# Fitting a small helical binder to an Xre-like antitoxin domain

An oily protein surface with charges scattered around it poses an awkward chemical problem. A binder has to cover the hydrocarbon closely, yet any polar group it buries gives up water and needs a new partner. The surface here belonged to an antitoxin Xre-like helix-turn-helix domain-containing protein from Bacteroidota, and the sequence used may be just one domain of it.

Target sequence: MFILIGSKLKKFISNFEKIRIFRNSISFVMKTVAQPGSNLKSKFNHIDMDSNFSIVLSARKGLHTKVFYDFAEAIKMPERRLAAIMNVSARTISNYKEAQKTLEPLYGEHLLKLISLFEKGEELFGTIDEFNYWLQKPFWNSTEKPSDWLTTGGGVDFLSEELNKMAEGYPG

Starting binder, 79 residues: SEKEFSELVKKVQELSALVKAGGSYEDQYKATKEAIKLAEWLVENTDPNDPEERGSWQFYELALILLQRVAKVLKEKMQ

The predicted pose of the binder on its target:
């Protein structure tokens, strides 16, 4: 626990409060004006993915292939596109489903990282639609866009940290 | 810049209240456009290449993107 003294603590609290107020206000506006997205956190709250350790353990237990389809539907992503992001063929995913197999741990880990990322994105942006829009927007000075980083676990970790900075970061 | 961010927050709170009260789409659109002007100013007056300002720039860019989408949706509803 870090304790700031005097005016530095007051500024620190004030900046966080303003950021929180902005996020709550814009989230309400987005949800009311645009069609609300699903609440991903509640949909997947039965799976422990609060940390990389938890994600690894959940993937090793064998993630049900239904999670892939439920996630694709919840974020309005074509199943073929999600499979491509995970570096797996649509045929392979379909074979897992038909055989009632759990996902191989590597695919399960990647999928759980994606779900965790999208939960953060929904919370920060207010809706899945706005997070999806941001994923397609190029970084300033680059032809790369956030969605280009989804294809690896390290890339998803990078985006998760970028979202953490955005949620906390207001460097003065 | 901190003053301008506080004004942006205030404008978005006012927009939220207007939306909650069921204000006309035209009034909501006008309020959204005012917030966009503040977000644009903040983006233009924040240096994304300065490590101490990059986080603020990213936040202001996010704010602008969200507000622009609100404006787009409201414009469609007015037609």
């Amino acid at each position: 626990m870090f304790i700031l003294i005097g005016s530095k603590l007051k500024k620190f609290i004030s900046n966080f409060e303003k950021i929180r107020i902005f996020r709550n206000s814009i989230s309400f506006v987005m949800k009311t004006v645009a069609q609300p997205g699903s609440n991903l956190k509640s949909k997947f709250n039965h799976i422990d993915m609060d940390s990389n350790f938890s994600i690894v353990l959940s993937a090793r237990k064998g993630l049900h292939t239904k999670v892939f389809y439920d996630f694709a539907e919840a974020i309005k992503m074509p199943e073929r596109r999600l499979a491509a992001i995970m570096n797996v063929s649509a045929r392979t995913i379909s074979n897992y489903k038909e055989a009632q197999k759990t996902l191989e741990p590597l695919y399960g880990e990647h999928l759980l990282k994606l779900i965790s990322l999208f939960e953060k994105g929904e919370e920060l942006f207010g809706t899945i639609d706005e997070f999806n829009y941001w994923l397609q927007k190029p970084f300033w000075n680059s032809t790369e866009k956030p969605s280009d980083w989804l294809t690896t676990g390290g890339g998803v970790d990078f985006l998760s940290e970028e979202l953490n900075k955005m949620a906390e970061g207001y460097p003065g | 810049s901190e003053k301008e961010f506080s004004e942006l927050v205030k404008k978005v709170q006012e927009l939220s209240a207007l939306v909650k009260a069921g204000g006309s789409y035209e009034d909501q659109y006008k309020a959204t456009k005012e917030a966009i002007k503040l977000a644009e100013w903040l983006v233009e007056n924040t240096d994304p290449n300065d490590p101490e300002e990059r986080g603020s720039w990213q936040f202001y860019e996010l704010a602008l993107i969200l507000l622009q989408r609100v404006a787009k949706v409201l414009k469609e509803k007015m037609q």

All structures and binding effects here were computed, and would need confirming by experiment.

At the start, the binder's first helix lay along the target's helical stretch from Lys18 to Val33. Its third helix shared that surface and also reached the target's Leu124, Phe125, Trp140 and Met166. In each round, a script changed the best design so far, called the parent.

## Round 1: Q13L/K20M/V70I

The Q13L/K20M/V70I variant was built from the starting design and was predicted to bind about equally well. Each new side chain kept its predecessor's partners on the target: Leu13 met Ile21, Met20 met Phe28, and Ile70 met Val29 and Met30. Extra hydrophobic character seemed to add little where it reached nothing new, and the parent stayed.

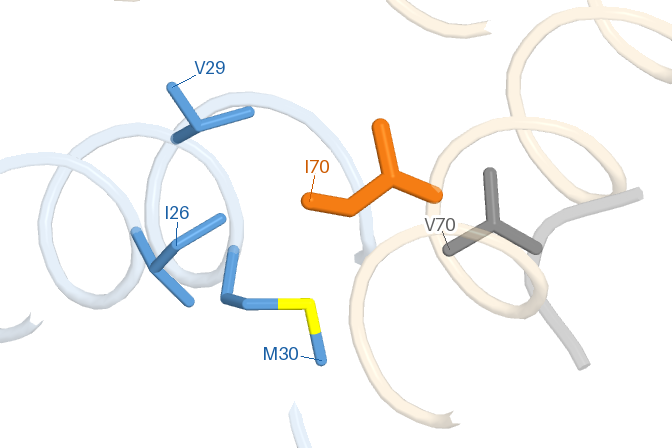
V70I beside target Ile26, Val29 and Met30, with the old side chain in gray, the new one in orange and target residues in blue. Throughout, dashed lines are the polar contacts of just the one model drawn; some don't hold up in repeat predictions, and the text doesn't count them.

## Round 2: V19Y/R69L

Judged against the parent, V19Y/R69L greatly diminished predicted binding and was dropped. The binder's Val19 had nestled among target Phe28, Val29, Thr32 and Val33, while its Arg69 had rested against target Glu130. The variant could not be placed reliably, so its contacts were unknown. Tyrosine may have overfilled a valine-sized space, though losing a positive charge near the glutamate could also have mattered.

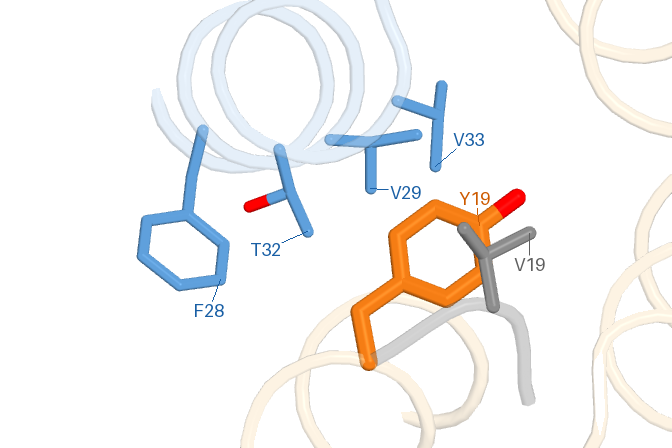
V19Y with target Phe28, Val29, Thr32 and Val33.

## Round 3: Q13T/L62I

The Q13T/L62I variant's predicted affinity stayed roughly level with the parent's. Binder Thr13 only grazed target Ile21 and Ser25. On the third helix, Leu62 had touched target Leu124, Phe125 and Met166, but isoleucine, which branches closer to the backbone, kept only Met166. New contacts from binder Phe59 to target Arg23 and binder Arg69 to target Gly126 may have compensated. Neither change was kept.

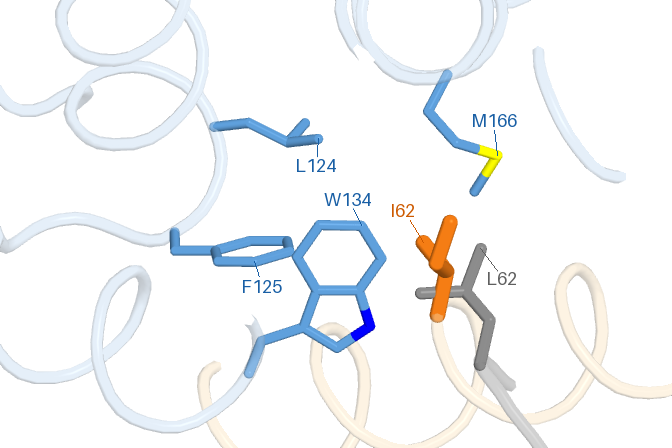
L62I with target Leu124, Phe125, Trp134 and Met166.

## Round 4: L15I/R54N/Y60D

With L15I/R54N/Y60D, the binder's predicted affinity fell steeply, and the variant was discarded. Binder Leu15 had leaned on target Val29 and binder Arg54 on target Trp140, whereas binder Tyr60 had no consistent partner across the interface. No dependable bound structure emerged. Replacing a large ring with a charged aspartate might have unsettled the binder's own fold, but the three changes could not be separated.

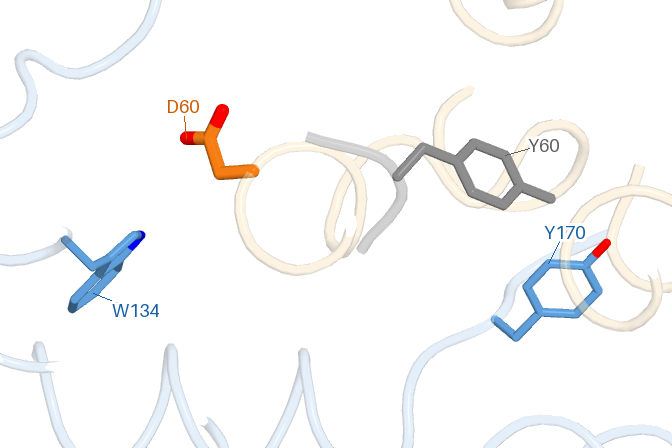
Y60D near target Trp134 and Tyr170, with the variant laid onto the earlier design's pose.

## Round 5: F5L/W57Y

The binder was altered by F5L/W57Y, and its modelled grip remained much as it was. Leucine at binder position 5 held on to target Lys18 but lost Ile19. On the third helix, Tyr57 no longer made the lasting contact with target Trp140 that tryptophan had. Neither large aromatic side chain appeared essential, but with no gain the parent stood.

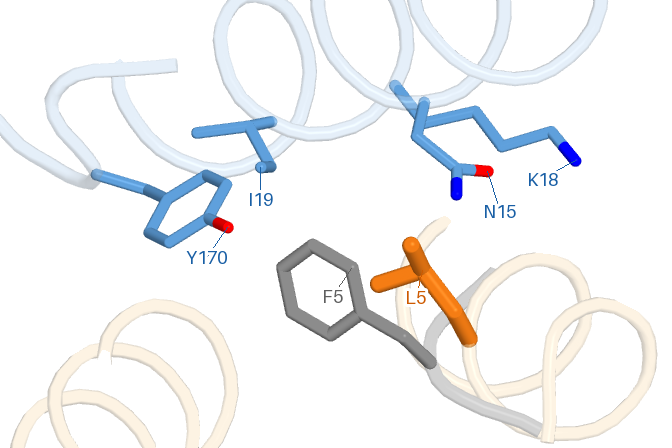
F5L with target Asn15, Lys18, Ile19 and Tyr170.

## Round 6: W57Y/L66Q

In a word, the prediction for W57Y/L66Q was better. Binder Leu66 had sat against target Ile26 and Phe125. Glutamine kept Ile26, reached Met30 and hydrogen-bonded to the backbone of target Leu124, so its carbon stem met oily neighbors while its amide found a partner. Binder Tyr57 merely brushed target Trp140. Elsewhere, binder Val9 picked up target Phe22, and binder Val70 picked up target Val33.

Since W57Y had appeared in a neutral pair, L66Q was the likelier contributor, although it was never tested alone. Both changes went into the new parent.

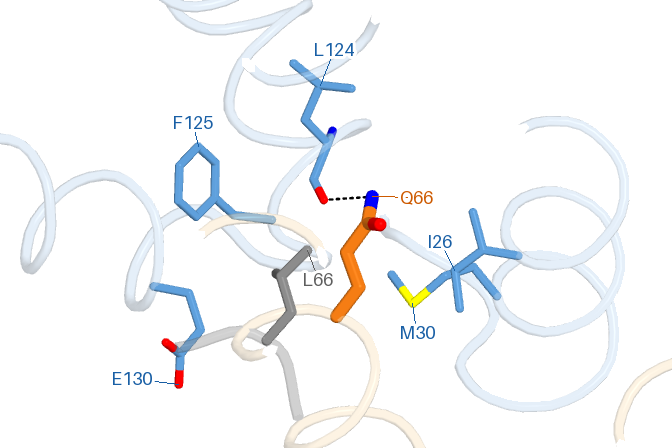
L66Q among target Ile26, Met30, Leu124, Phe125 and Glu130.

## Round 7: Q28M/Q66S

Built from this new parent, Q28M/Q66S was predicted to be the weaker binder. Position 28, on the binder's second helix, skimmed target Val33 with either side chain. Binder Ser66 lost the hydrogen bond to target Leu124 and the packing on Met30, and only lightly touched Ile26, Phe125 and Glu130. Serine was plausibly too short to fill the space. The parent was retained.

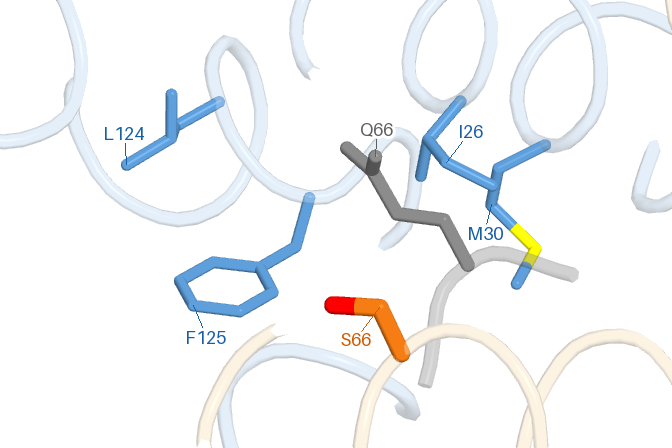
Q66S with target Ile26, Met30, Leu124 and Phe125.

## Round 8: N49R/F59Y/R69Q

Compared with the parent, N49R/F59Y/R69Q brought no real change in predicted binding and was set aside. In the binder's loop, Arg49 gave up asparagine's hydrogen bond to target Asn141 and just brushed Trp140. Binder Tyr59 stayed on target Phe22 while exchanging Ile19 for Gly169. Position 69 made only glancing contacts before and after, suggesting that this parent did not depend on its charge.

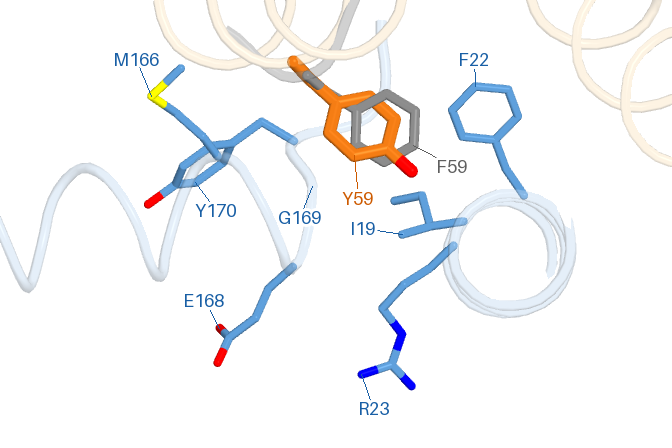
F59Y with target Ile19, Phe22, Arg23, Met166 and Glu168 through Tyr170.

## Round 9: F5E/G55N

The F5E/G55N variant's computed affinity remained close to the parent's. Binder Glu5 formed a salt bridge with target Lys18 but lost phenylalanine's contact with Ile19. Binder Asn55 settled against target Tyr170, which glycine had only skimmed. Exposed salt bridges compete with water, which may explain why the new pairing brought no net benefit. The parent carried on.

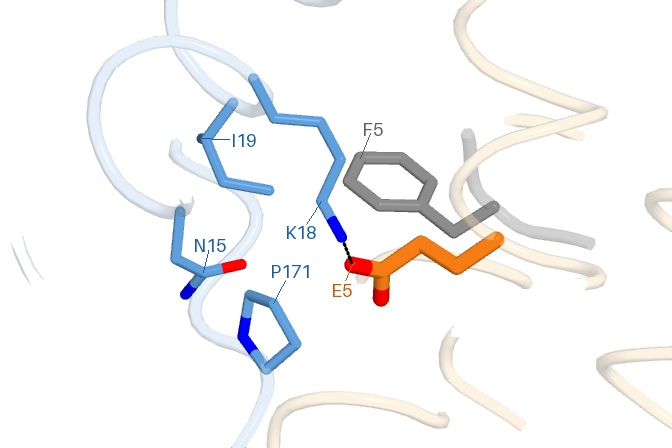
F5E with target Asn15, Lys18, Ile19 and Pro171.

## Round 10: S6G/I65T

When S6G/I65T was introduced, predicted affinity held steady. Glycine removed the hydrogen bond from binder Ser6 to target Lys18. Binder Ile65 had pressed against target Phe125, while the smaller, more polar threonine only grazed Phe125 and Glu130. A new hydrogen bond from binder Arg69 to the backbone of target Ala34 may have offset these losses. The changes were not adopted.

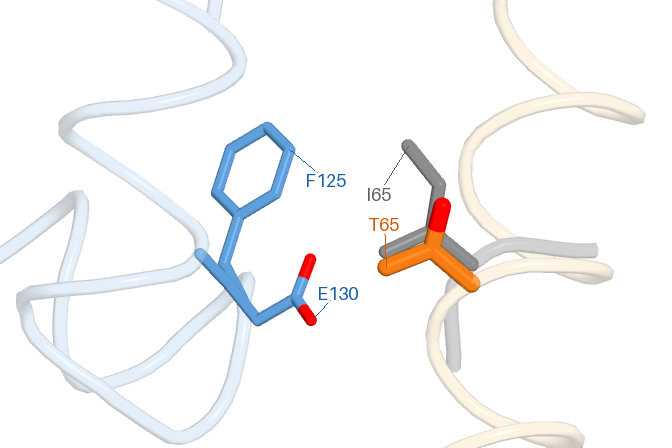
I65T beside target Phe125 and Glu130.

## Round 11: S16N/Q66F

Altering the binder by S16N/Q66F loosened its predicted grip, so the parent stayed. Binder Asn16 kept serine's contact with target Ser25, added a hydrogen bond to it and reached Phe28. Binder Phe66 touched target Ile26, Met30, Leu124 and Phe125, but could not hydrogen-bond to the backbone as glutamine had. Binder Val70 also lost target Val33. The rigid ring may have been too bulky, though S16N could have shared the blame.

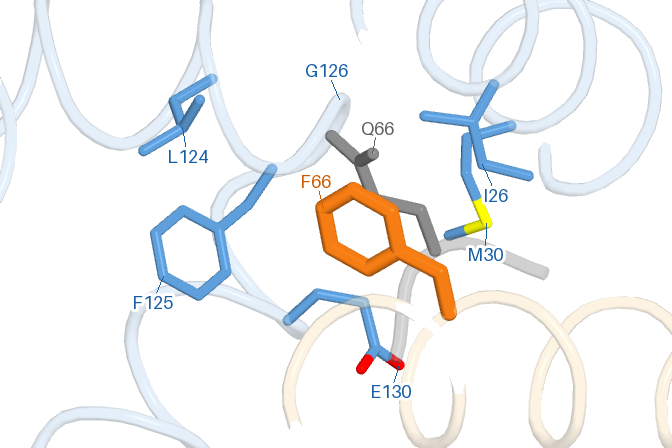
Q66F among target Ile26, Met30, Leu124, Phe125, Gly126 and Glu130.

## Round 12: A31V/R54H/E61L

Summed up briefly, the prediction for A31V/R54H/E61L was far better, and it became the parent. Binder His54 lay against both Phe139 and Trp140 of the target, where arginine had engaged only Trp140. Binder Leu61 surrendered glutamate's salt bridge to target Lys137, packing instead against that lysine and Trp134. Position 31, on the second helix, had no persistent target contact either way.

Nearby, binder Gln58 switched its hydrogen bond from target Glu162 to Trp134, and binder Tyr57 met target Pro138. A compact ring and an uncharged side chain plausibly suited this aromatic patch better than the charged originals, but no single change could be credited.

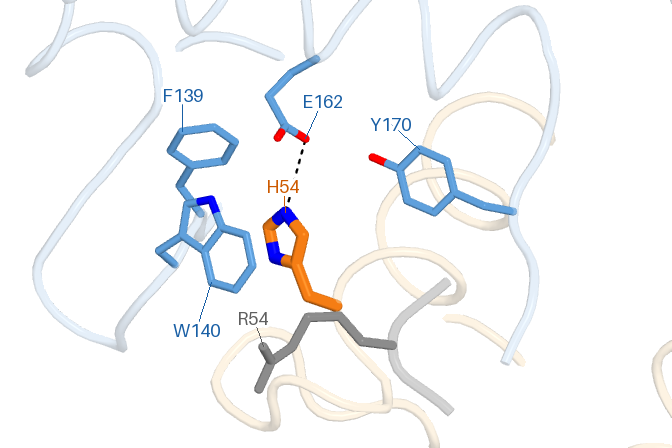
R54H with target Phe139, Trp140, Glu162 and Tyr170.

## Round 13: K20R/G55S/V70Y

Made from the updated parent, K20R/G55S/V70Y came out weaker in the prediction and was not kept. Binder Arg20 still lay on target Phe28, and binder Ser55 lost glycine's faint touch on target Tyr170. Binder Tyr70 added target Met30 to Val29 and Val33, but binder Val19 slipped off Val33 and binder Val73 off target Ala34. Isoleucine had been tolerated at position 70, so the larger ring may have wedged its neighbors away.

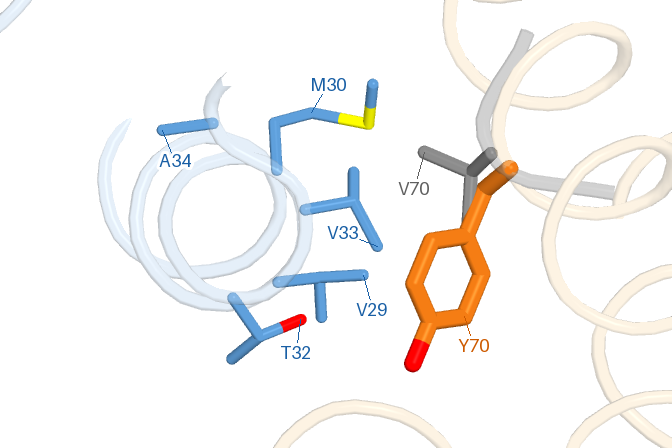
V70Y with target Val29, Met30, Thr32, Val33 and Ala34.

## Round 14: V9T/L15M/G55A

Against the parent, V9T/L15M/G55A made little difference to predicted binding and was left behind. Binder Thr9, shaped much like valine, kept target Ile21 and Phe22. Binder Met15 took over leucine's contact with target Val29, and binder Ala55 remained on the fringe of target Tyr170. These modest swaps apparently preserved the fit without improving it.

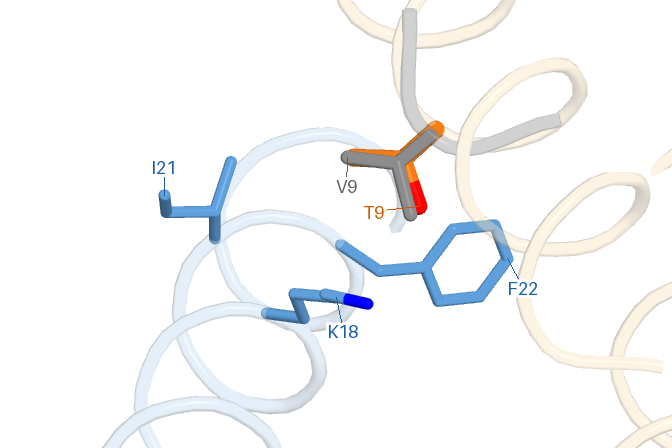
V9T with target Lys18, Ile21 and Phe22.

## Round 15: V12S/P48I

The V12S/P48I variant was expected to bind about as tightly as the parent, which stayed in place. Binder Ser12 retained target Phe22 and Ile26 but lost Ser25. In the binder's loop, Ile48 spread across target Pro138 through Ser142, a stretch proline had hardly reached, while binder Asn49 lost its hold on target Asn141. Gains in the loop may have balanced the losses.

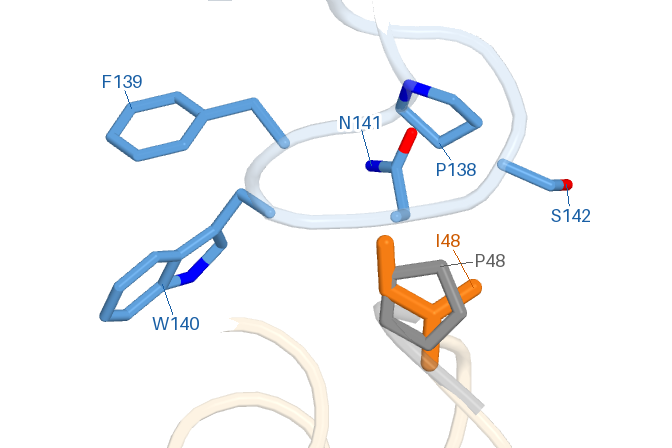
P48I along target Pro138, Phe139, Trp140, Asn141 and Ser142.

## Round 16: L8I/S56A/Q66I

With L8I/S56A/Q66I, computed affinity was essentially unchanged, and the parent was kept. Binder Ile8 stayed on target Phe22, and binder position 56 remained marginal near target Tyr170. Binder Ile66 kept target Ile26 and Met30 without the hydrogen bond to Leu124, so that bond appeared dispensable here. Glutamine and isoleucine both packed on Met30, unlike the original leucine, hinting that fit mattered more than polarity.

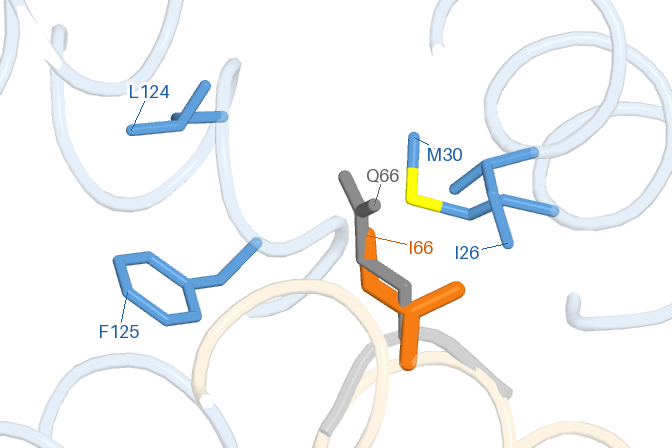
Q66I with target Ile26, Met30, Leu124 and Phe125.

## The resulting design

The best design came from round 12 and carried A31V/R54H/W57Y/E61L/L66Q. It was predicted to bind far better than the start, with a confidently modelled interface.

Final sequence: SEKEFSELVKKVQELSALVKAGGSYEDQYKVTKEAIKLAEWLVENTDPNDPEEHGSYQFYLLALIQLQRVAKVLKEKMQ

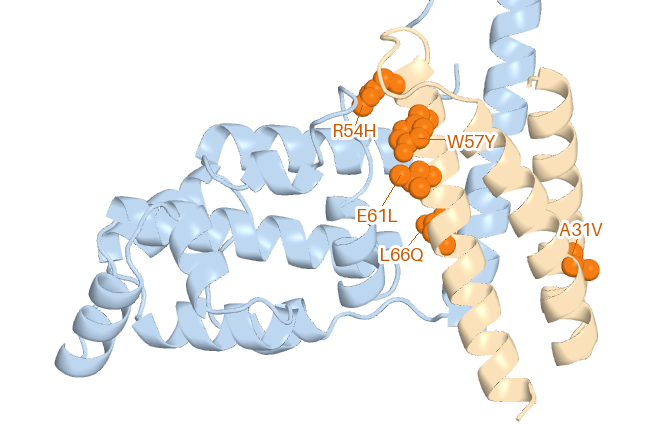
The final complex, with the target in pale blue, the binder in pale orange and side chains that differ from the start as orange spheres.

## What this target wants

The predictions favored a hydrophobic strip along the target's Phe22, Ile26, Val29 and Val33. The binder supplied it with aliphatic side chains at positions 8, 9, 12, 15, 19, 67, 70, 73 and 74, plus a ring at 59. Similar-sized or small polar replacements were often tolerated, but variants with tyrosine at 19 or 70 fared worse.

At binder position 66, the models favored a medium-sized side chain reaching target Ile26 and Met30, either glutamine or isoleucine, over serine or phenylalanine. Beside it, binder Leu62 and Ile65 covered target Phe125. The largest predicted gain came with binder His54 and Leu61 against the target's Trp134, Phe139 and Trp140, supported by a hydrogen bond from binder Gln58.

Because changes always came in groups, these preferences remained inferences. The predictions argued against crowding the strip with big rings and against the L15I/R54N/Y60D combination, and gave little reason to chase exposed salt bridges or extra contacts for their own sake.